# Substitutions in a nanobody designed against a stress-response A/B barrel protein

The target was a stress-response A/B barrel domain-containing protein from Verrucomicrobiae, or possibly one domain of it.

Target sequence: MIHYIAFYTLKDGVTSENIEEMIRMSRSRLLKINEAHNVRSGRTIQEKSEFPFFVSADFESMDKLAIFREDPQNLKFEREVIQPHTKDCKEYLFETEPGKDIKYS

Starting nanobody, numbered sequentially along the chain: EVQLQASGGGLVQAGGSLRLSCAASGSFIEEFSMAWYRQSPGKERELVAKSFARGTRYADSVKGRFTISNDAAKNTVDLQMNSLKPEDTAVYYCNALVVVEEGGPYEIENVWGQGTQVTVSS

Predicted structure:
């Protein structure tokens, strides 16, 4: 299992209301993508943060992640949410053991 | 560090053909996609063609005239441009989305090459 996490910096002038909409849109768009499991997004609770917004999900393989990146719902999310409100992104991939995480966590 | 080197641009008359080539160098774990974008003066950069694991995507303005091909053995992506029009005049940029390892977790990097000028005369 591959854990994907994206950390975003925000453009100047992005408001708290903008971030709430970003969270709602991430759920409404990305939960429709069959390849993405355990989709999460959130805002920072810190007063100042380099990365005030994140998205994460799990994928069964690199191929499934690549399919997710080109899914029409992800492309809409990027156009409607990411491009208007963010300026930079750092994306990381972690390998996790399938079944072990379910069994022991 | 992954780097992209684009070549094959030039001057051609309308109706002619050109083949652009982009070579990737450096180490990476996985290639998610390779693509060609273009930018005309006074316009925003636009996608021309993309090759990814499950297929290809083309801008509507180039469908049927341009063909993208990926050679994984040579780490190259080519763009065959046929039936060229003056509107295709632009700087063409290659782009790759790759997975790399930099001392920690794997990272996804969006890599851009230098542009190559394509000029189509009427």
């Amino acid at each position: 299992m591959i854990h994907y996490i994206a950390f975003y910096t925000l453009k100047d002038g992005v408001t708290s209301e903008n971030i709430e909409e970003m969270i709602r849109m991430s759920r409404s768009r990305l939960l429709k993508i069959n390849e993405a499991h355990n989709v999460r997004s959130g805002r920072t609770i810190q007063e100042k943060s380099e990365f005030p917004f994140f998205v994460s999900a799990d994928f069964e393989s690199m191929d499934k992640l690549a399919i997710f990146r080109e899914d029409p719902q992800n492309l809409k999310f990027e156009r409607e949410v990411i491009q208007p409100h963010t300026k930079d992104c750092k994306e990381y991939l972690f390998e996790t053991e399938p079944g072990k995480d379910i069994k022991y966590s | 560090e992954v780097q992209l080197q684009a070549s094959g641009g030039g001057l051609v008359q309308a109706g002619g053909s050109l083949r652009l080539s982009c070579a990737a160098s450096g180490s990476f774990i996985e290639e998610f996609s390779m693509a060609w974008y273009r930018q005309s003066p006074g316009k925003e950069r636009e996608l021309v063609a993309k090759s990814f694991a499950r297929g290809t995507r083309y801008a509507d303005s180039v469908k049927g005239r341009f063909t993208i091909s990926n050679d994984a053995a040579k780490n190259t992506v080519d763009l065959q441009m046929n039936s060229l029009k003056p509107e295709d005049t632009a700087v063409y940029y290659c782009n790759a989305l790759v997975v790399v390892e930099e001392g920690g977790p794997y990272e996804i990097e969006n890599v851009w090459g230098q542009g190559t000028q394509v000029t189509v005369s009427s």

All structures and binding outcomes described here were predicted computationally, not measured.

## Step 1: E107D

E107D, in CDR3, was strongly disfavored by the calculation. The parent's glutamate lay against target strand residue Y92, and the variant could not be placed reliably. Aspartate keeps the charge but is a methylene shorter, so it may have offered the ring less aliphatic surface and a closer carboxylate.

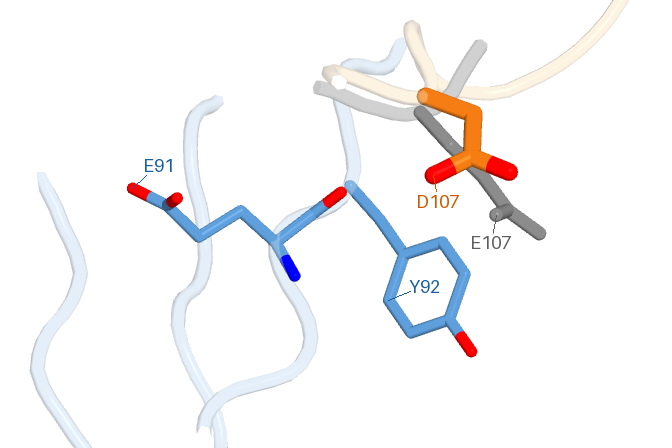
E107D overlaid on the parent's pose near target E91 and Y92, with the old side chain gray, the new one orange and target residues blue. Here and below, any dashes link polar atoms that lie close in one sampled model; some don't hold up in repeat predictions, and the text doesn't count them.

## Step 2: K50V + R57E + I108F

The calculation strongly disfavored K50V + R57E + I108F. In the parent, K50 and R57 of CDR2 both formed salt bridges to target E70, while CDR3's I108 packed against target Y4, E91 and L93 and made a backbone hydrogen bond with E91. No dependable pose emerged. Removing one positive charge and reversing the other plausibly repelled E70, though the bulkier phenylalanine may also have contributed.

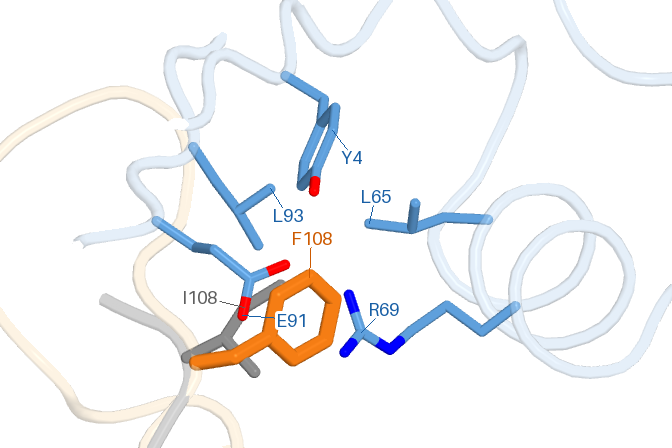
I108F overlaid on the parent's pose, with target Y4, L65, R69, E91 and L93.

## Step 3: F32Y

F32Y, in CDR1, was also strongly disfavored. The phenylalanine had rested on M62, L65, A66 and R69 of a target helix, and with tyrosine the binding mode became uncertain. This largely nonpolar patch probably had no room or partner for a hydroxyl.

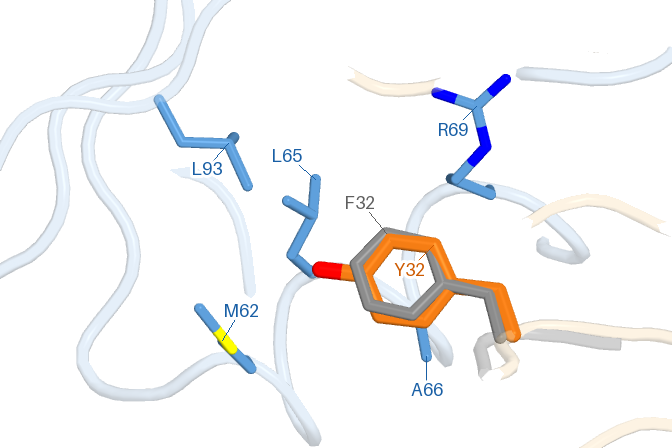
F32Y with target M62, L65, A66, R69 and L93.

## Step 4: R54L + R57H

With R54L + R57H, both in CDR2, the calculation showed no real preference, and the parent was kept. Leucine took over the arginine's packing against target I67, a job suited to an aliphatic chain. H57 gave up the salt bridge to target E70 and found no lasting partner.

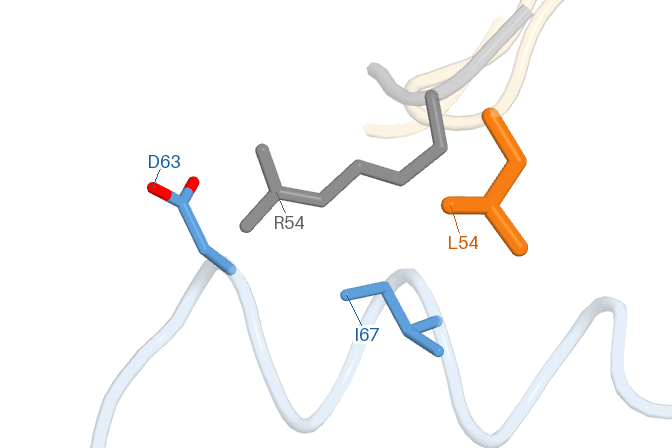
R54L beside target D63 and I67.

## Step 5: K50Y + Y106L

K50Y + Y106L was disfavored by the calculation. Tyrosine could not replace the lysine's charge pairing with target E70. In CDR3, Y106 had touched target M62 and L93 and was hydrogen-bonded to L93 backbone to backbone. Leucine could in principle keep that bond, but without a trustworthy pose I could not tell what survived.

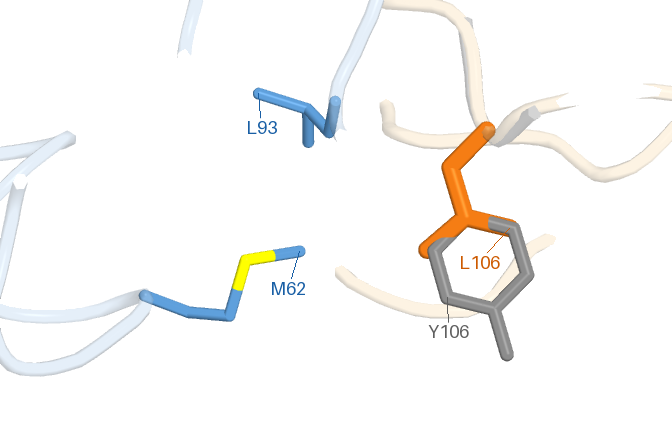
Y106L near target M62 and L93.

## Step 6: F32Y + R54N

The pair F32Y + R54N was heavily disfavored. The hydroxyl again faced the target helix around L65, a shorter polar residue replaced the arginine on target I67, and no convincing complex formed. F32Y alone had done as badly, so this said little about asparagine.

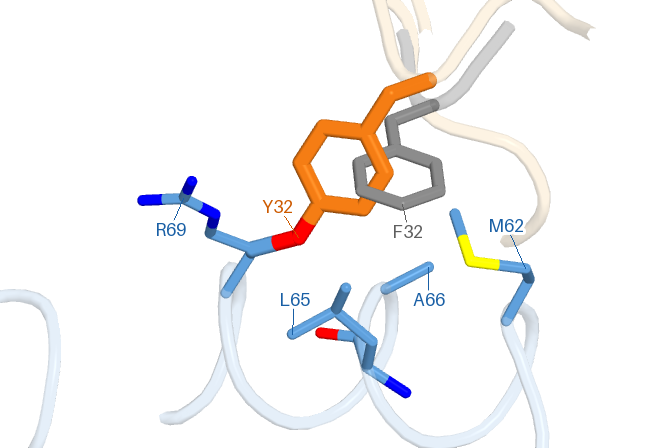
F32Y with target M62, L65, A66 and R69.

## Step 7: R57T + P105E

R57T + P105E was disfavored by a wide margin. Threonine removed a salt bridge to target E70, and glutamate put a charge where CDR3's proline had packed against target Y92 and F94. Either could have been costly, and the unresolved pose did not separate them.

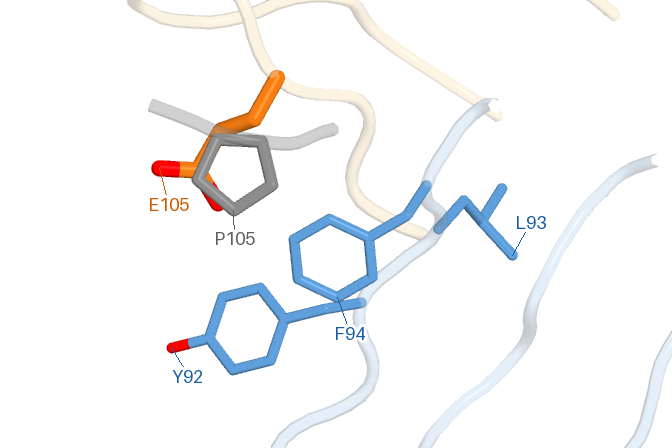
P105E beside target Y92, L93 and F94.

## Step 8: R54G + E107V

R54G + E107V was neither favored nor disfavored, and was not retained. G54 only grazed target I67, while nanobody A53 came to rest on target D63 and K50 added packing against target E70. Valine maintained the contact with target Y92, suggesting that position 107 needed no charge.

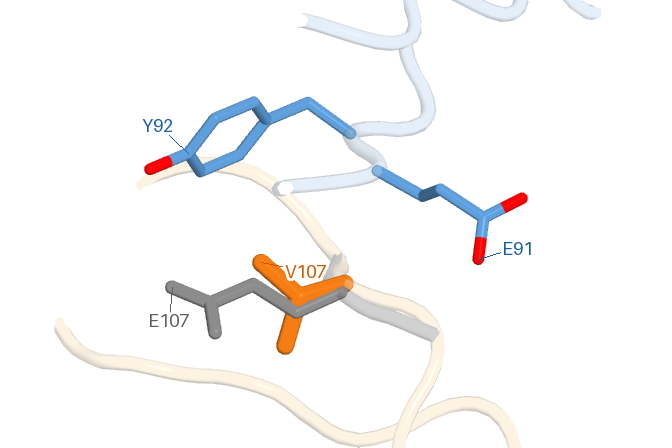
E107V next to target E91 and Y92.

## Step 9: K50G + F52L + Y106F

The calculation came out strongly against K50G + F52L + Y106F. Target E70 lost both the lysine's charge and the F52 ring that had packed against it, and the residue on target M62 and L93 lost its hydroxyl. The complex was poorly defined. I suspected the changes around E70, although none was isolated.

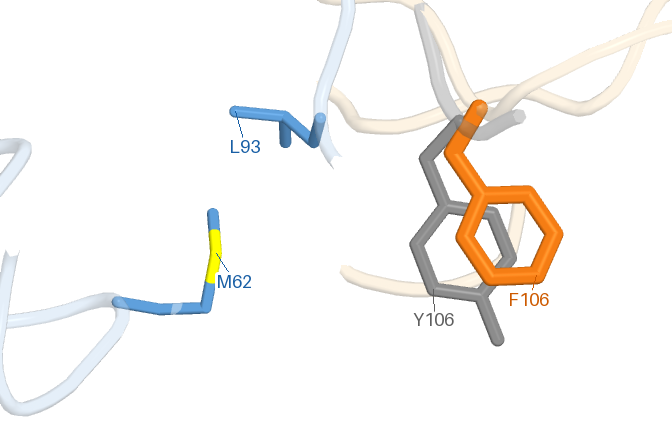
Y106F near target M62 and L93.

## Step 10: R57H

R57H by itself was strongly disfavored. Histidine, shorter and mostly neutral, is a poor stand-in for an arginine paired with target E70, and the variant had no reliable pose. Yet the same substitution had been tolerated alongside R54L. The contacts did not explain the difference, so the bridge could not be called indispensable.

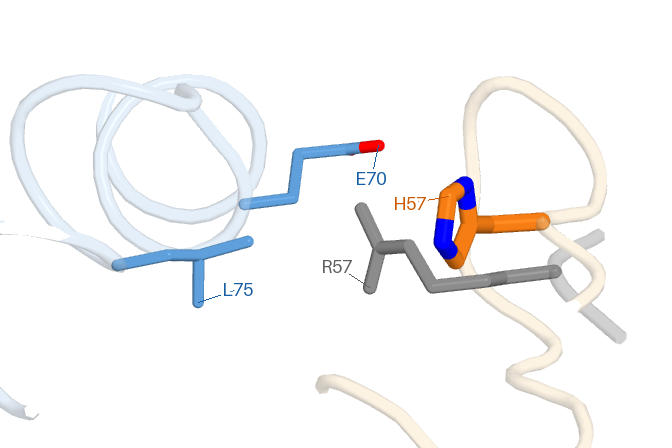
R57H with target E70 and L75.

## Step 11: E30V + P105A

E30V + P105A was disfavored. In CDR1, valine kept the glutamate's contact with target M62 and removed a like charge near target D63, which ought to have helped. However, A105 no longer held onto target Y92 and F94, and nanobody F32 slipped off M62. The lost packing seemed to outweigh any electrostatic relief.

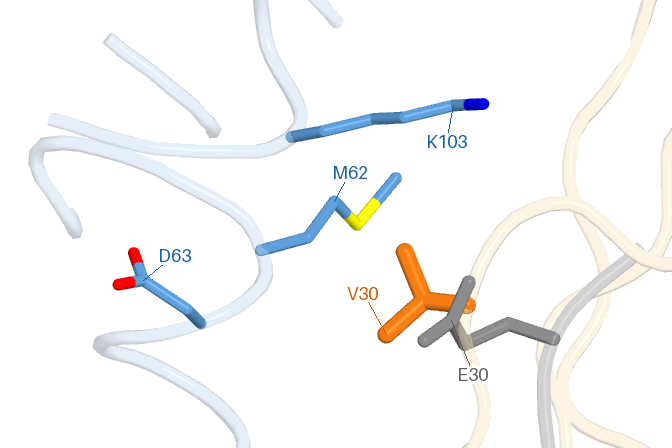
E30V with target M62, D63 and K103.

## Step 12: G55R

G55R, in CDR2, was favored by the calculation and became the new parent. Glycine had made no stable contact, whereas arginine packed against target I67, which R54 relinquished. Nanobody K50, F52 and A53 gained packing on target E70, A66 and D63, respectively, and E30 drew away from target M62 and the like-charged D63. The long side chain appeared to reseat CDR2 along the helix, its charge perhaps suiting the acidic surroundings.

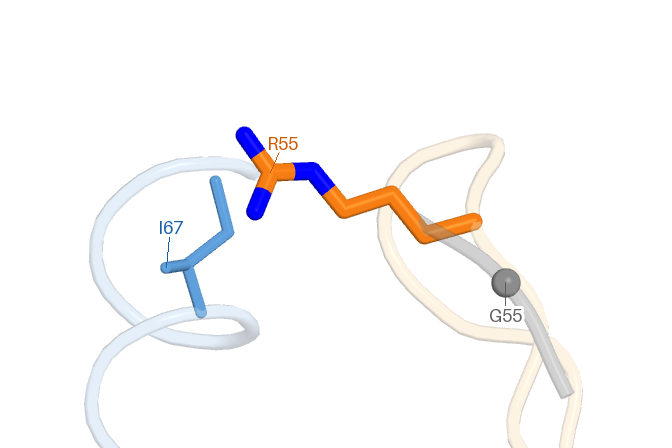
G55R beside target I67.

## Step 13: F32L + P105L

The calculation favored F32L + P105L, and both were carried forward. L32 kept target M62 and L65 but no longer reached A66 or R69. L105 preserved the packing on target Y92 and F94, and nanobody E30 and V99 picked up contacts with M62. Leucine probably suited both nonpolar patches, but its benefit could not be assigned to either position.

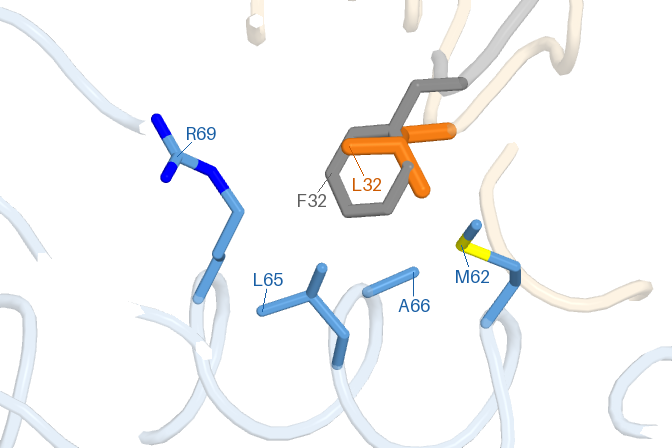
F32L with target M62, L65, A66 and R69.

## Step 14: E30Y + L97V + E107T

E30Y + L97V + E107T was favored and replaced the parent. Where glutamate had touched only target M62, Y30 also covered D63 and loop residues K103 and Y104, and hydrogen-bonded to D63. In CDR3, V97 largely withdrew from target R69, while T107 stayed on Y92.

Nanobody R57 gained a hydrogen bond to the backbone of target E70, and L32 traded target M62 for A66. F52 left A66, and I108 lost its backbone bond to target E91. Turning an acid near D63 into an aromatic hydrogen-bond donor was the most appealing explanation, though it was never tested alone.

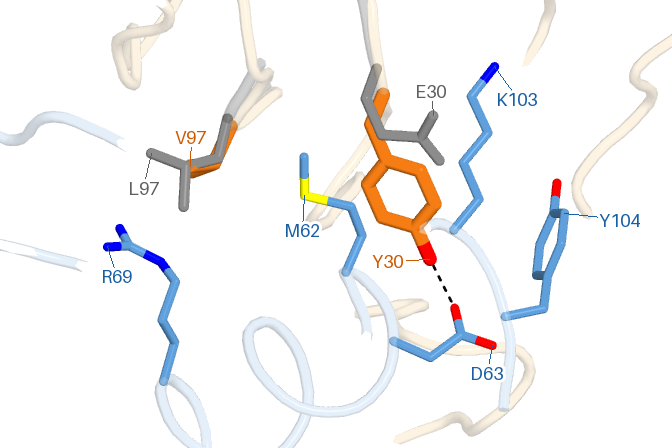
E30Y and L97V with target M62, D63, R69, K103 and Y104.

## Step 15: R55S + V99N + Y106S

R55S + V99N + Y106S was sharply disfavored by the calculation. The parent's R55 had packed on target I67, V99 on M62 and L93, and Y106 had bonded to the L93 backbone. The variant adopted a different pose, with S55 lacking a steady partner and N99 and S106 merely brushing target E80 and K76, respectively. Small polar residues presumably could not sustain the original fit.

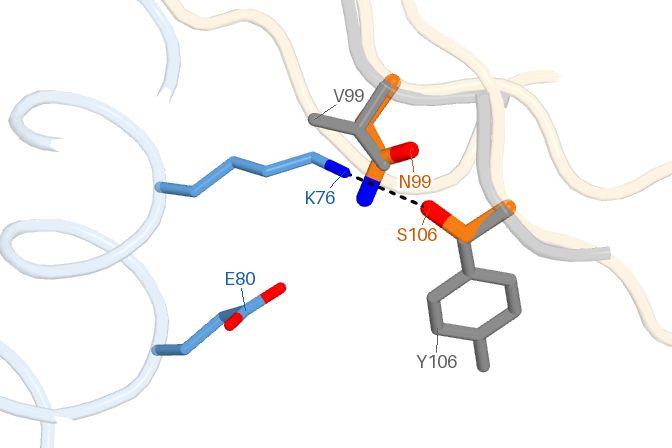
V99N and Y106S near target K76 and E80, with the parent overlaid on the new pose.

## Step 16: R54D

R54D left the predicted binding essentially unchanged and was not adopted. In this parent R54 formed a salt bridge with target D63, while aspartate made no persistent contact. The bridge apparently contributed little, consistent with the earlier tolerance of leucine and glycine here.

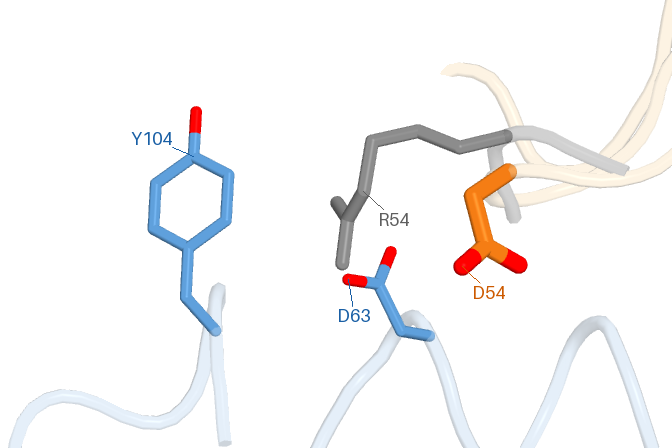
R54D near target D63 and Y104.

## Step 17: A53Y + L105M + T107L

The calculation was indifferent to A53Y + L105M + T107L, so the parent stood. Y53 touched target D63 and I67, as alanine had. M105 kept target Y92 but lost F94, and L107 remained on Y92. Nanobody I29 gained packing on target M62 and a backbone hydrogen bond to K103, and Y30 bonded to the D63 backbone. Meanwhile F52 left I67 and R57 lost its bond to the E70 backbone, so gains and losses may have cancelled.

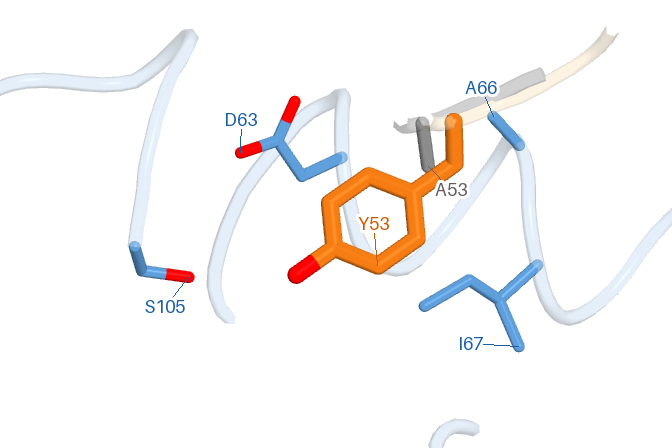
A53Y with target D63, A66, I67 and S105.

## The resulting design

The best design came from step 14 and carried E30Y + F32L + G55R + L97V + P105L + E107T. The calculation strongly favored it over the start, and its interface was predicted with confidence.

Final sequence: EVQLQASGGGLVQAGGSLRLSCAASGSFIYELSMAWYRQSPGKERELVAKSFARRTRYADSVKGRFTISNDAAKNTVDLQMNSLKPEDTAVYYCNAVVVVEEGGLYTIENVWGQGTQVTVSS

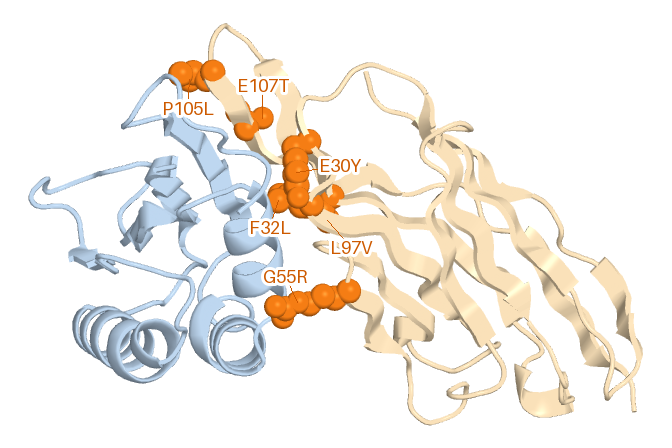
The final complex, with the target pale blue, the nanobody pale orange and side chains that differ from the start as orange spheres.

## What this target wants

Along the target helix, the predictions favored nanobody K50 and R57 paired with E70, F52 packed beside them, and a long side chain, arginine, at 55 over I67. In CDR1 they favored a design with tyrosine at 30, reaching target D63 and the K103–Y104 loop, and leucine at 32 on L65 and A66.

On the target's strands, the favored arrangement had nanobody V99 spanning L93 and helical M62, L105 against Y92 and F94, Y106 bonded to the L93 backbone, and I108 on Y4 and E91. Position 107 accepted uncharged residues against Y92, and position 54 was permissive.

The predictions argued against tyrosine at nanobody position 32, aspartate at 107 and, with one exception, removing positive charge beside target E70. On the weaker evidence of combined substitutions, they also discouraged alanine or glutamate at 105 and small polar residues at 55, 99 and 106.